# A helical minibinder against a Wielerella bovis phage tail assembly chaperone

The starting design is a 94-residue helical minibinder, and it has no reliably predicted position on its target, a phage tail assembly chaperone from Wielerella bovis (possibly a single domain of it). All structures here are models, and every gain, loss or tie in binding is computed rather than measured.

Target: MMSKLKLNPNATFKLVVNIPVIGGEPEPVELECKTRGIKEMQALYDRLPNETALSILSDVAVGWNLAEAFTPQNFALLLDNYPKAAMVIFNAYDAEIYNEREKN

Starting design: DFEEELEERFEKLIERVVENIGALSPDIAEALENIVSLFSSEDEEYDVSAARQSLGDSVDDNFDDDADPAAADRLLYIAGLLNQLDRFARARRA

Predicted structure:
């Protein structure tokens, strides 16, 4: 019986993030995210002390399901208008890359 | 000496957190110091989940009052440090 596992996974994957909204309930946003292996994720972590959230997360997100087009300007606006979005996106992304739901 | 390697990596993570605490609001810095002391102290039993909740509460309180252009960058860096600490703590329990 042959495994259905792809040795070279899809270049991107979908990730639902709940973005905190001031004065309201968090809103779900579906991002299209770049697939990273563990070594690539470690390289991303090495950049954190010296780069902006916009710079880091622009290498993570490649699309979204918002009504507005996914552009660098609109992504920057998301991070500016929703102050906790950067932390929430990164934490959700980290959890998917490290597969924390299956850590046992 | 697997446990010695884990403790060395943990101490380096603590050093990184301490180096960045001075740029944070006092409430967030205090929450991070509590989390760091949990991982540093042999004599103190401190629930990592409770410390993480306290940090989340402190971020919520300070973010409403002290929004600035660099807030997203700082929160991302803190999130990264916390994820590494969380991962280390889970390895110690296994």
């Amino acid at each position: 019986m042959m495994s259905k596992l792809k040795l070279n996974p899809n270049a991107t994957f979908k990730l639902v993030v709940n973005i905190p909204v001031i004065g309201g309930e968090p809103e779900p946003v579906e991002l299209e995210c770049k697939t990273r292996g563990i070594k690539e994720m470690q390289a991303l972590y090495d950049r954190l002390p010296n780069e902006t959230a916009l710079s880091i997360l622009s290498d993570v997100a490649v699309g979204w399901n918002l009504a507005e087009a996914f552009t660098p300007q609109n992504f920057a606006l998301l991070l500016d208008n929703y102050p906790k979005a950067a932390m929430v996106i990164f934490n959700a992304y980290d959890a998917e890359i490290y597969n924390e739901r299956e850590k046992n | 000496d697997f446990e010695e390697e884990l403790e060395e990596r943990f101490e380096k993570l603590i050093e990184r957190v301490v180096e960045n605490i001075g740029a944070l609001s006092p409430d967030i810095a205090e929450a991070l110091e509590n989390i760091v002391s949990l991982f540093s102290s042999e004599d103190e039993e401190y629930d990592v989940s409770a410390a993480r909740q306290s940090l989340g509460d402190s971020v919520d309180d300070n973010f409403d009052d002290d929004a600035d252009p660099a807030a997203a960058d700082r929160l991302l860096y803190i999130a990264g440090l916390l994820n590494q600490l969380d991962r280390f703590a889970r390895a110690r329990r296994a």

Each variant is built on the parent, the best design so far, and compared with it. Residues belong to the binder unless marked as the target's.

## Helix 4 and its neighbor, helix 3

Note: V59L's longer side chain in helix 3 comes with two helix 4 changes, and together V59->L, A79->G and R87->L are expected to weaken the complex. Neither parent nor variant docks convincingly, so contacts offer no explanation. Glycine at 79 may loosen the helix.

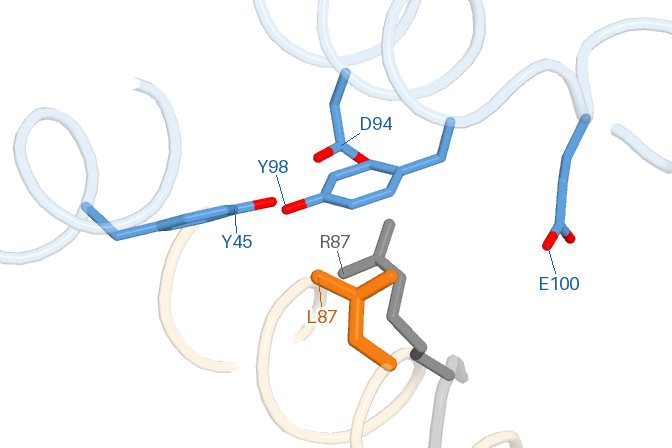
R87->L near target Y45, D94, Y98 and E100, with the old side chain gray, the new one orange and target residues blue. These views use one predicted model apiece and draw its polar contacts as dashes; the description keeps to bonds found in a majority of the models.

With A79->K and Q84->F, the binder is predicted to hold the target less firmly. Helix 4 takes on a long cation and an aromatic ring, and its placement remains uncertain.

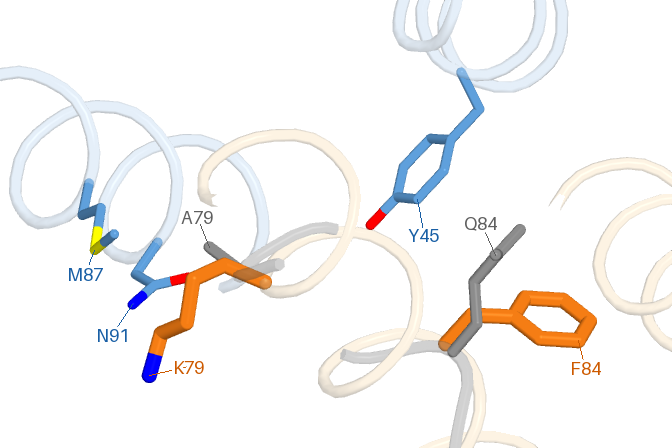
A79->K and Q84->F near target Y45, M87 and N91.

If A79->V, Q84->E and R90->F are introduced, the computed verdict is impairment. These helix 4 substitutions add a branched side chain and make the surface more negative, but without a dependable pose neither can be blamed.

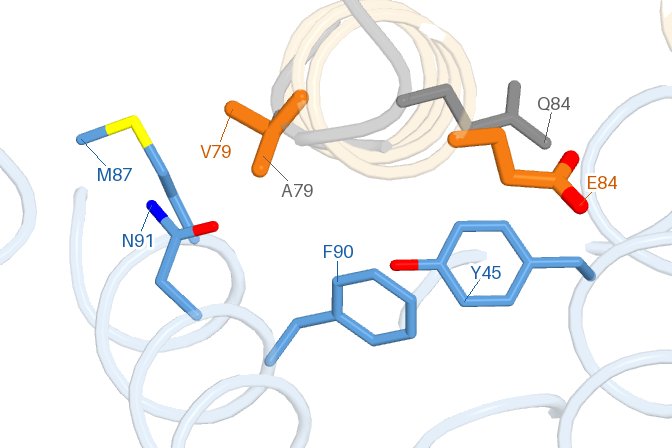
A79->V, Q84->E and target Y45, M87, F90 and N91.

The thing to know about D60->Q with R87->D is that the pair weakens the predicted interaction. Helix 3 loses an acid and helix 4 has a charge reversed, with no trustworthy contacts to interpret.

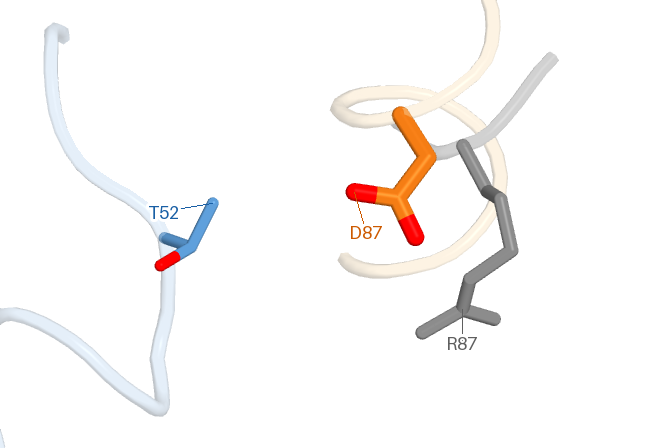
R87->D and target T52, with parent and variant superimposed.

## Along helix 4 and the loop before it

The short version for D73->E, Y77->K and G80->A: likely no change in binding. A longer acid, a lysine in place of a ring and a helix-friendly alanine leave the docking unresolved. The starting design stays the parent.

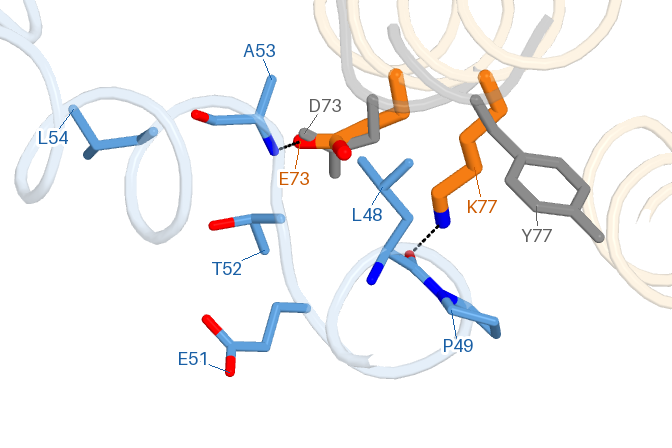
D73->E and Y77->K beside target L48, P49, E51, T52 and A53.

The sequence containing D73->V and N83->Q is modelled as binding more loosely. One helix 4 position loses its charge and another lengthens its amide; the model is too uncertain to say which matters.

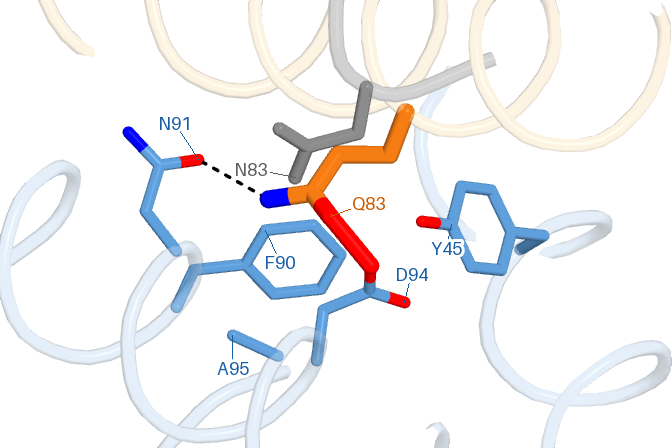
N83->Q near target Y45, F90, N91 and D94.

D73->E with L76->G is expected to weaken the complex. There is still no settled pose. Since D73->E also appears in a neutral variant, suspicion leans toward the glycine, which removes a hydrophobic side chain and makes helix 4 more flexible.

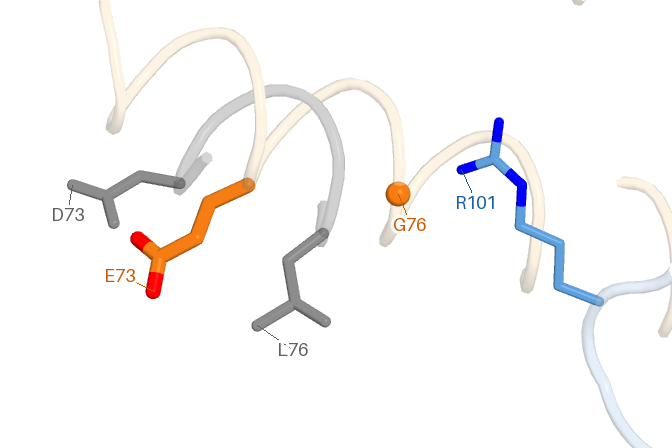
L76->G, D73->E and target R101, with parent and variant superimposed.

With F63->Y in the loop and R90->F in helix 4, the binder should hold the target about as firmly, by prediction, and remains unplaced. The earlier loss involving R90->F may therefore come from A79->V or Q84->E, unless the tyrosine compensates here.

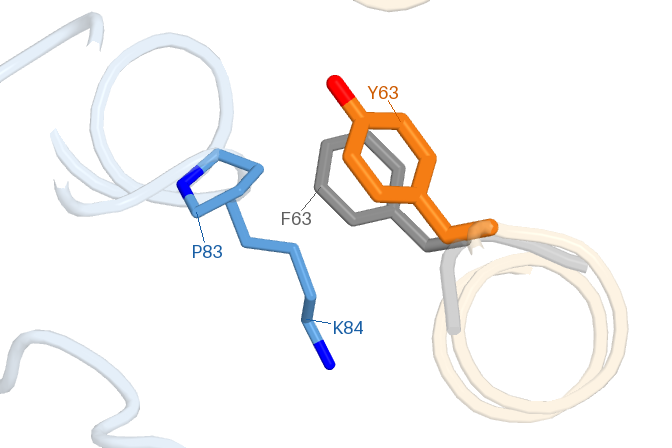
F63->Y beside target P83 and K84.

If F63->V, A72->S and L76->V are introduced, the computed verdict is essentially no change. Two hydrophobic side chains shrink and an alanine gains a hydroxyl. With no defined interface, this says little about what those positions need.

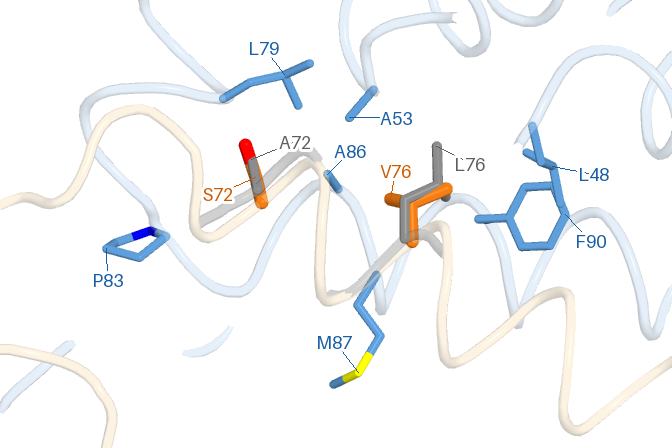
L76->V and A72->S near target L48, A53, P83, A86 and F90.

G80->F together with R87->V weakens the predicted interaction. Helix 4 gains hydrophobic bulk and loses a positive charge, yet finds no convincing site. This suggests that added hydrophobicity is not enough in itself.

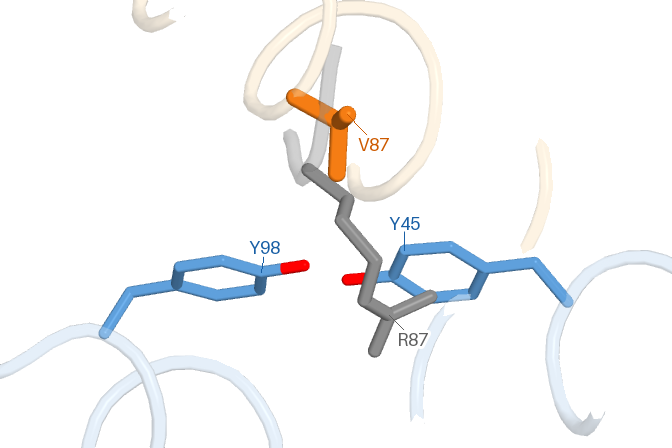
R87->V and target Y45 and Y98, with parent and variant superimposed.

## Helices 3 and 4, with a position in helix 1

For V59->L, A72->T and G80->D, the short version is likely worse binding. Threonine and aspartate are both mediocre helix formers, which could cost helix 4 some stability, but no reliable pose is available to test the idea.

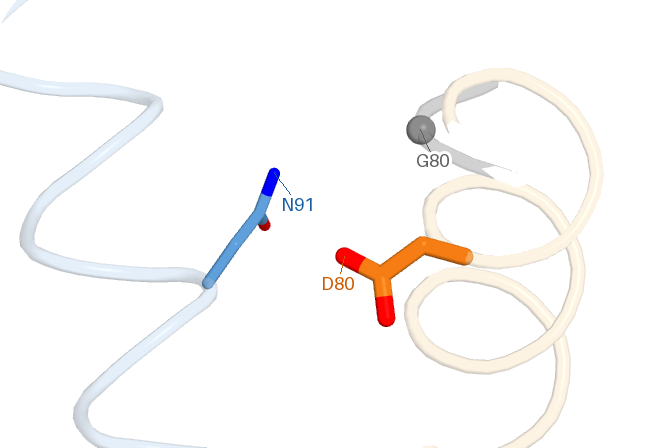
G80->D and target N91, with parent and variant superimposed.

The sequence containing L6->I, D60->L and Y77->R is predicted to bind far more tightly, and it becomes the parent. A well-defined complex now appears. L60, in helix 3, packs against target K84, M87 and V88 and makes a backbone hydrogen bond to target K84. Leucine plausibly suits this largely nonpolar patch, where burying an aspartate would be costly.

R77, in helix 4, hydrogen-bonds to the backbone of target L48 and E51, where a target helix runs into a loop. Arginine's long reach and several donor groups suit exposed carbonyls. I6, in helix 1, makes no lasting contact. Positions 60 and 77 are thus the likelier sources of the gain, though no substitution is isolated.

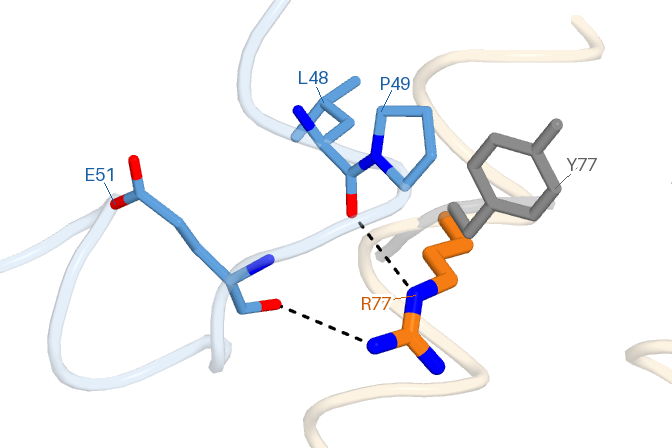
Y77->R beside target L48, P49 and E51.

## Helix 4 and the loop against the target's helices

A79->R, L82->I and R87->A are expected to weaken the complex greatly, and the defined pose is lost. In the parent, A79 sits against target M87 and F90, while L82 only grazes target M87. R87 forms salt bridges with target D94 and E100 and leans on target Y98. Arginine probably crowds the hydrophobic site at 79, and alanine cannot supply the charge pairing at 87.

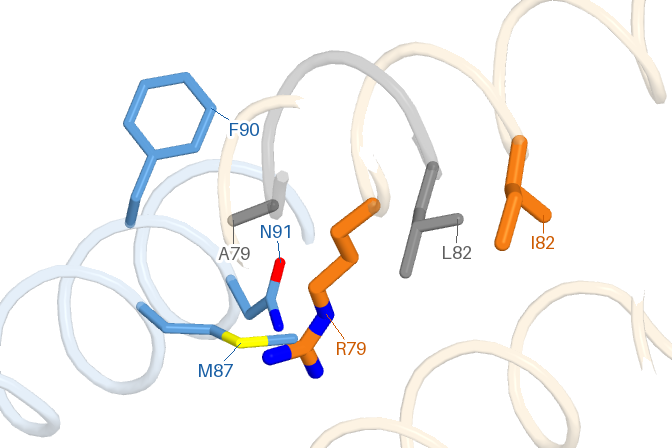
A79->R and L82->I near target M87, F90 and N91, with the variant superimposed on the parent.

With F63->V, A72->S and L76->V, now on the docked parent, the binder is predicted to hold the target far less firmly. V63 loses the phenylalanine's light touch on target K84. A72 rests on target P83, whereas S72 only brushes it and its surroundings. V76 keeps target A53 and F90 and gains target A86, but gives up target L48 and I56.

R77 adds packing on target L48 and P49, yet L60 leaves target V88, and A71 and L75 leave target P83. A set that looked neutral earlier is costly here, probably because there is now an interface to disturb.

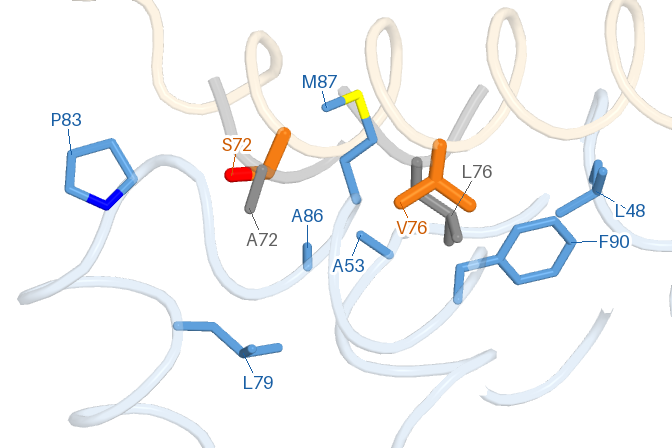
L76->V and A72->S among target L48, A53, L79, P83, A86 and F90.

If G56->V and L76->V are introduced, the computed verdict is improvement, and this variant becomes the parent. In helix 3, V56 lightly touches target M87, as the glycine does, and also reaches target N91. V76 loses target I56 but keeps target L48, A53 and F90, and I78 now packs against target M87.

The smaller side chain at 76 may let helix 4 settle closer, or replacing glycine may steady helix 3; the two cannot be separated. Valine is evidently acceptable at 76, which points to F63->V, A72->S or the combination as the previous variant's problem.

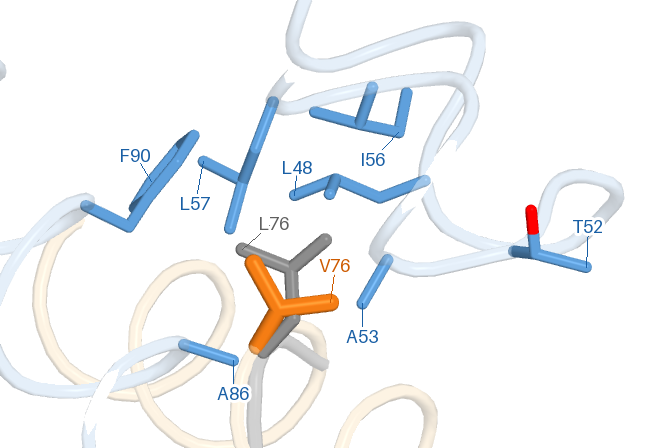
L76->V among target L48, A53, I56, A86 and F90.

## Charged positions and the start of helix 4

The thing to know about D73->K with R87->H is that it sharply weakens the predicted interaction, leaving no reliable pose. The parent's D73 lies against target T52 and hydrogen-bonds to the backbone of target A53, at the start of a helix. An acid can accept a bond from a backbone amide there, which a lysine side chain cannot. Histidine, shorter than arginine and mostly neutral, is unlikely to maintain the salt bridges to target D94 and E100. Either change could be responsible.

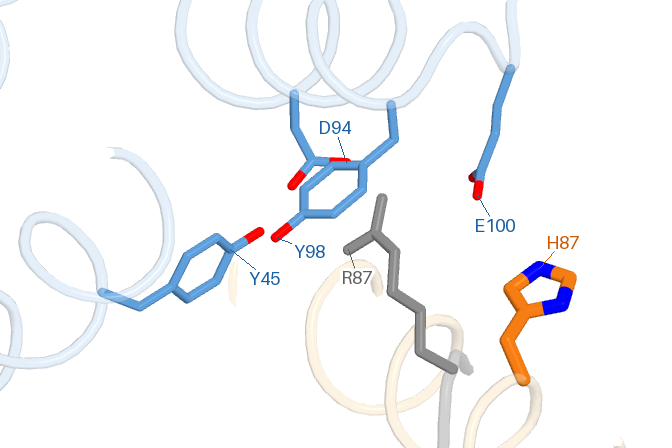
R87->H near target Y45, D94, Y98 and E100, with the variant superimposed on the parent.

The short version for R52->N, A72->V and R77->N: likely much worse binding, with no dependable docking. R52, in helix 3, only skims target N91 in the parent, so the other two are stronger suspects. Valine may be too bulky against target P83, and asparagine is probably too short to reach the backbone of target L48 and E51.

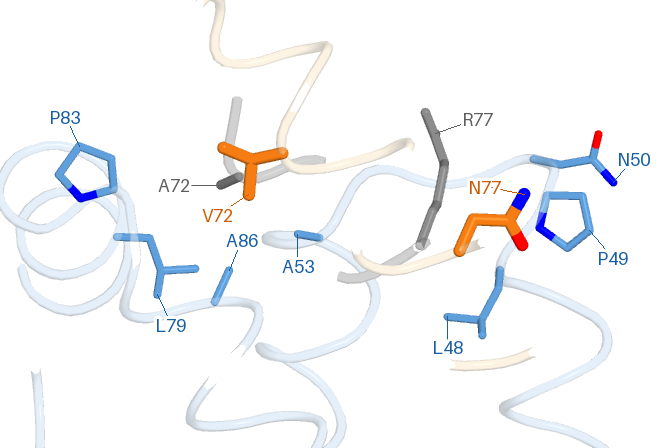
R77->N and A72->V near target L48, P49, N50, P83 and A86.

The sequence containing D68->A and D73->K is modelled as binding far more loosely, and its placement becomes uncertain. D68, in the loop, has no persistent target contact, whereas D73 engages target T52 and A53. D73->K has now twice accompanied a large loss, which strengthens the case against it, although D68 could matter to the loop's shape.

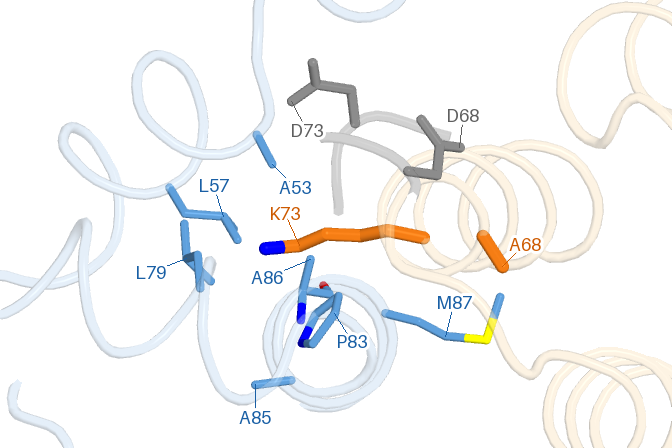
D73->K and D68->A near target A53, L79, P83 and A86, with the variant superimposed on the parent.

L32->I, D64->T and A72->D are expected to weaken the complex greatly. Position 32, in helix 2, and position 64, in the loop, make no steady target contact before or after. D72 rests on target A86 instead of target P83. V76 also gains target A86, and new hydrogen bonds link N83 to target D94 and R87 to target Y45.

However, L60 loses target V88, and A71 and L75 lose target P83, just as in the docked variant with S72. A larger, polar residue at 72 seems to shift the binder off this patch, and the new hydrogen bonds apparently do not compensate.

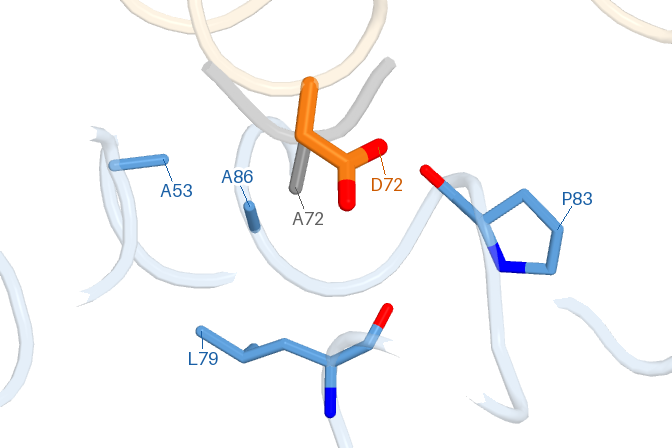
A72->D beside target A53, L79, P83 and A86.

## The whole interface

The best design carries L6->I, G56->V, D60->L, L76->V and Y77->R. It has a confidently modelled interface and is predicted to bind far better than the start.

Final design: DFEEEIEERFEKLIERVVENIGALSPDIAEALENIVSLFSSEDEEYDVSAARQSLVDSVLDNFDDDADPAAADRLVRIAGLLNQLDRFARARRA

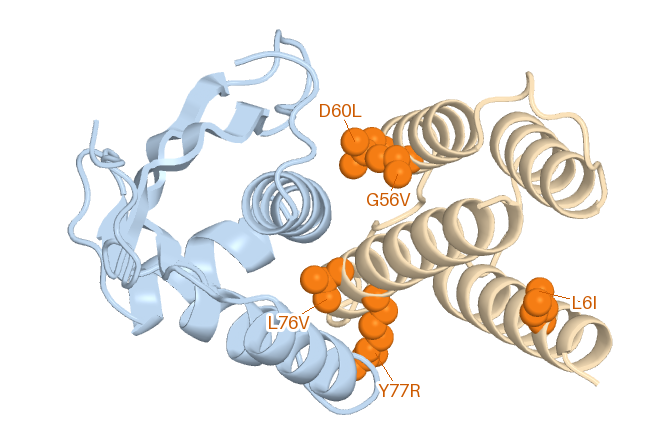
The final complex, with the target pale blue, the binder pale orange and side chains that differ from the start as orange spheres.

The predictions favor a hydrophobic center formed by helices 3 and 4. V59, L60, L75, I78 and A79 gather around target M87, with L60 extending to target K84 and V88. Position 76 needs a nonpolar side chain against target L48, A53 and F90, and valine suffices. Alanine is favored at 72, against target P83, and at 79, against target M87 and F90.

Around this center, the models favor polar anchors: aspartate at 73 for the backbone of target A53, arginine at 77 for the backbone of target L48 and E51, and arginine at 87 for target D94 and E100. N83 hydrogen-bonds to target Y45 and N91, Q84 packs against target Y45, and R90 pairs with target E100.

The predictions argue against bulk or polarity at 72 and 79, lysine at 73, a short side chain at 77, loss of the positive charge at 87, and anything that pulls A71 and L75 away from target P83. Because every variant combines substitutions, each of these preferences is an inference from the pattern of outcomes and contacts.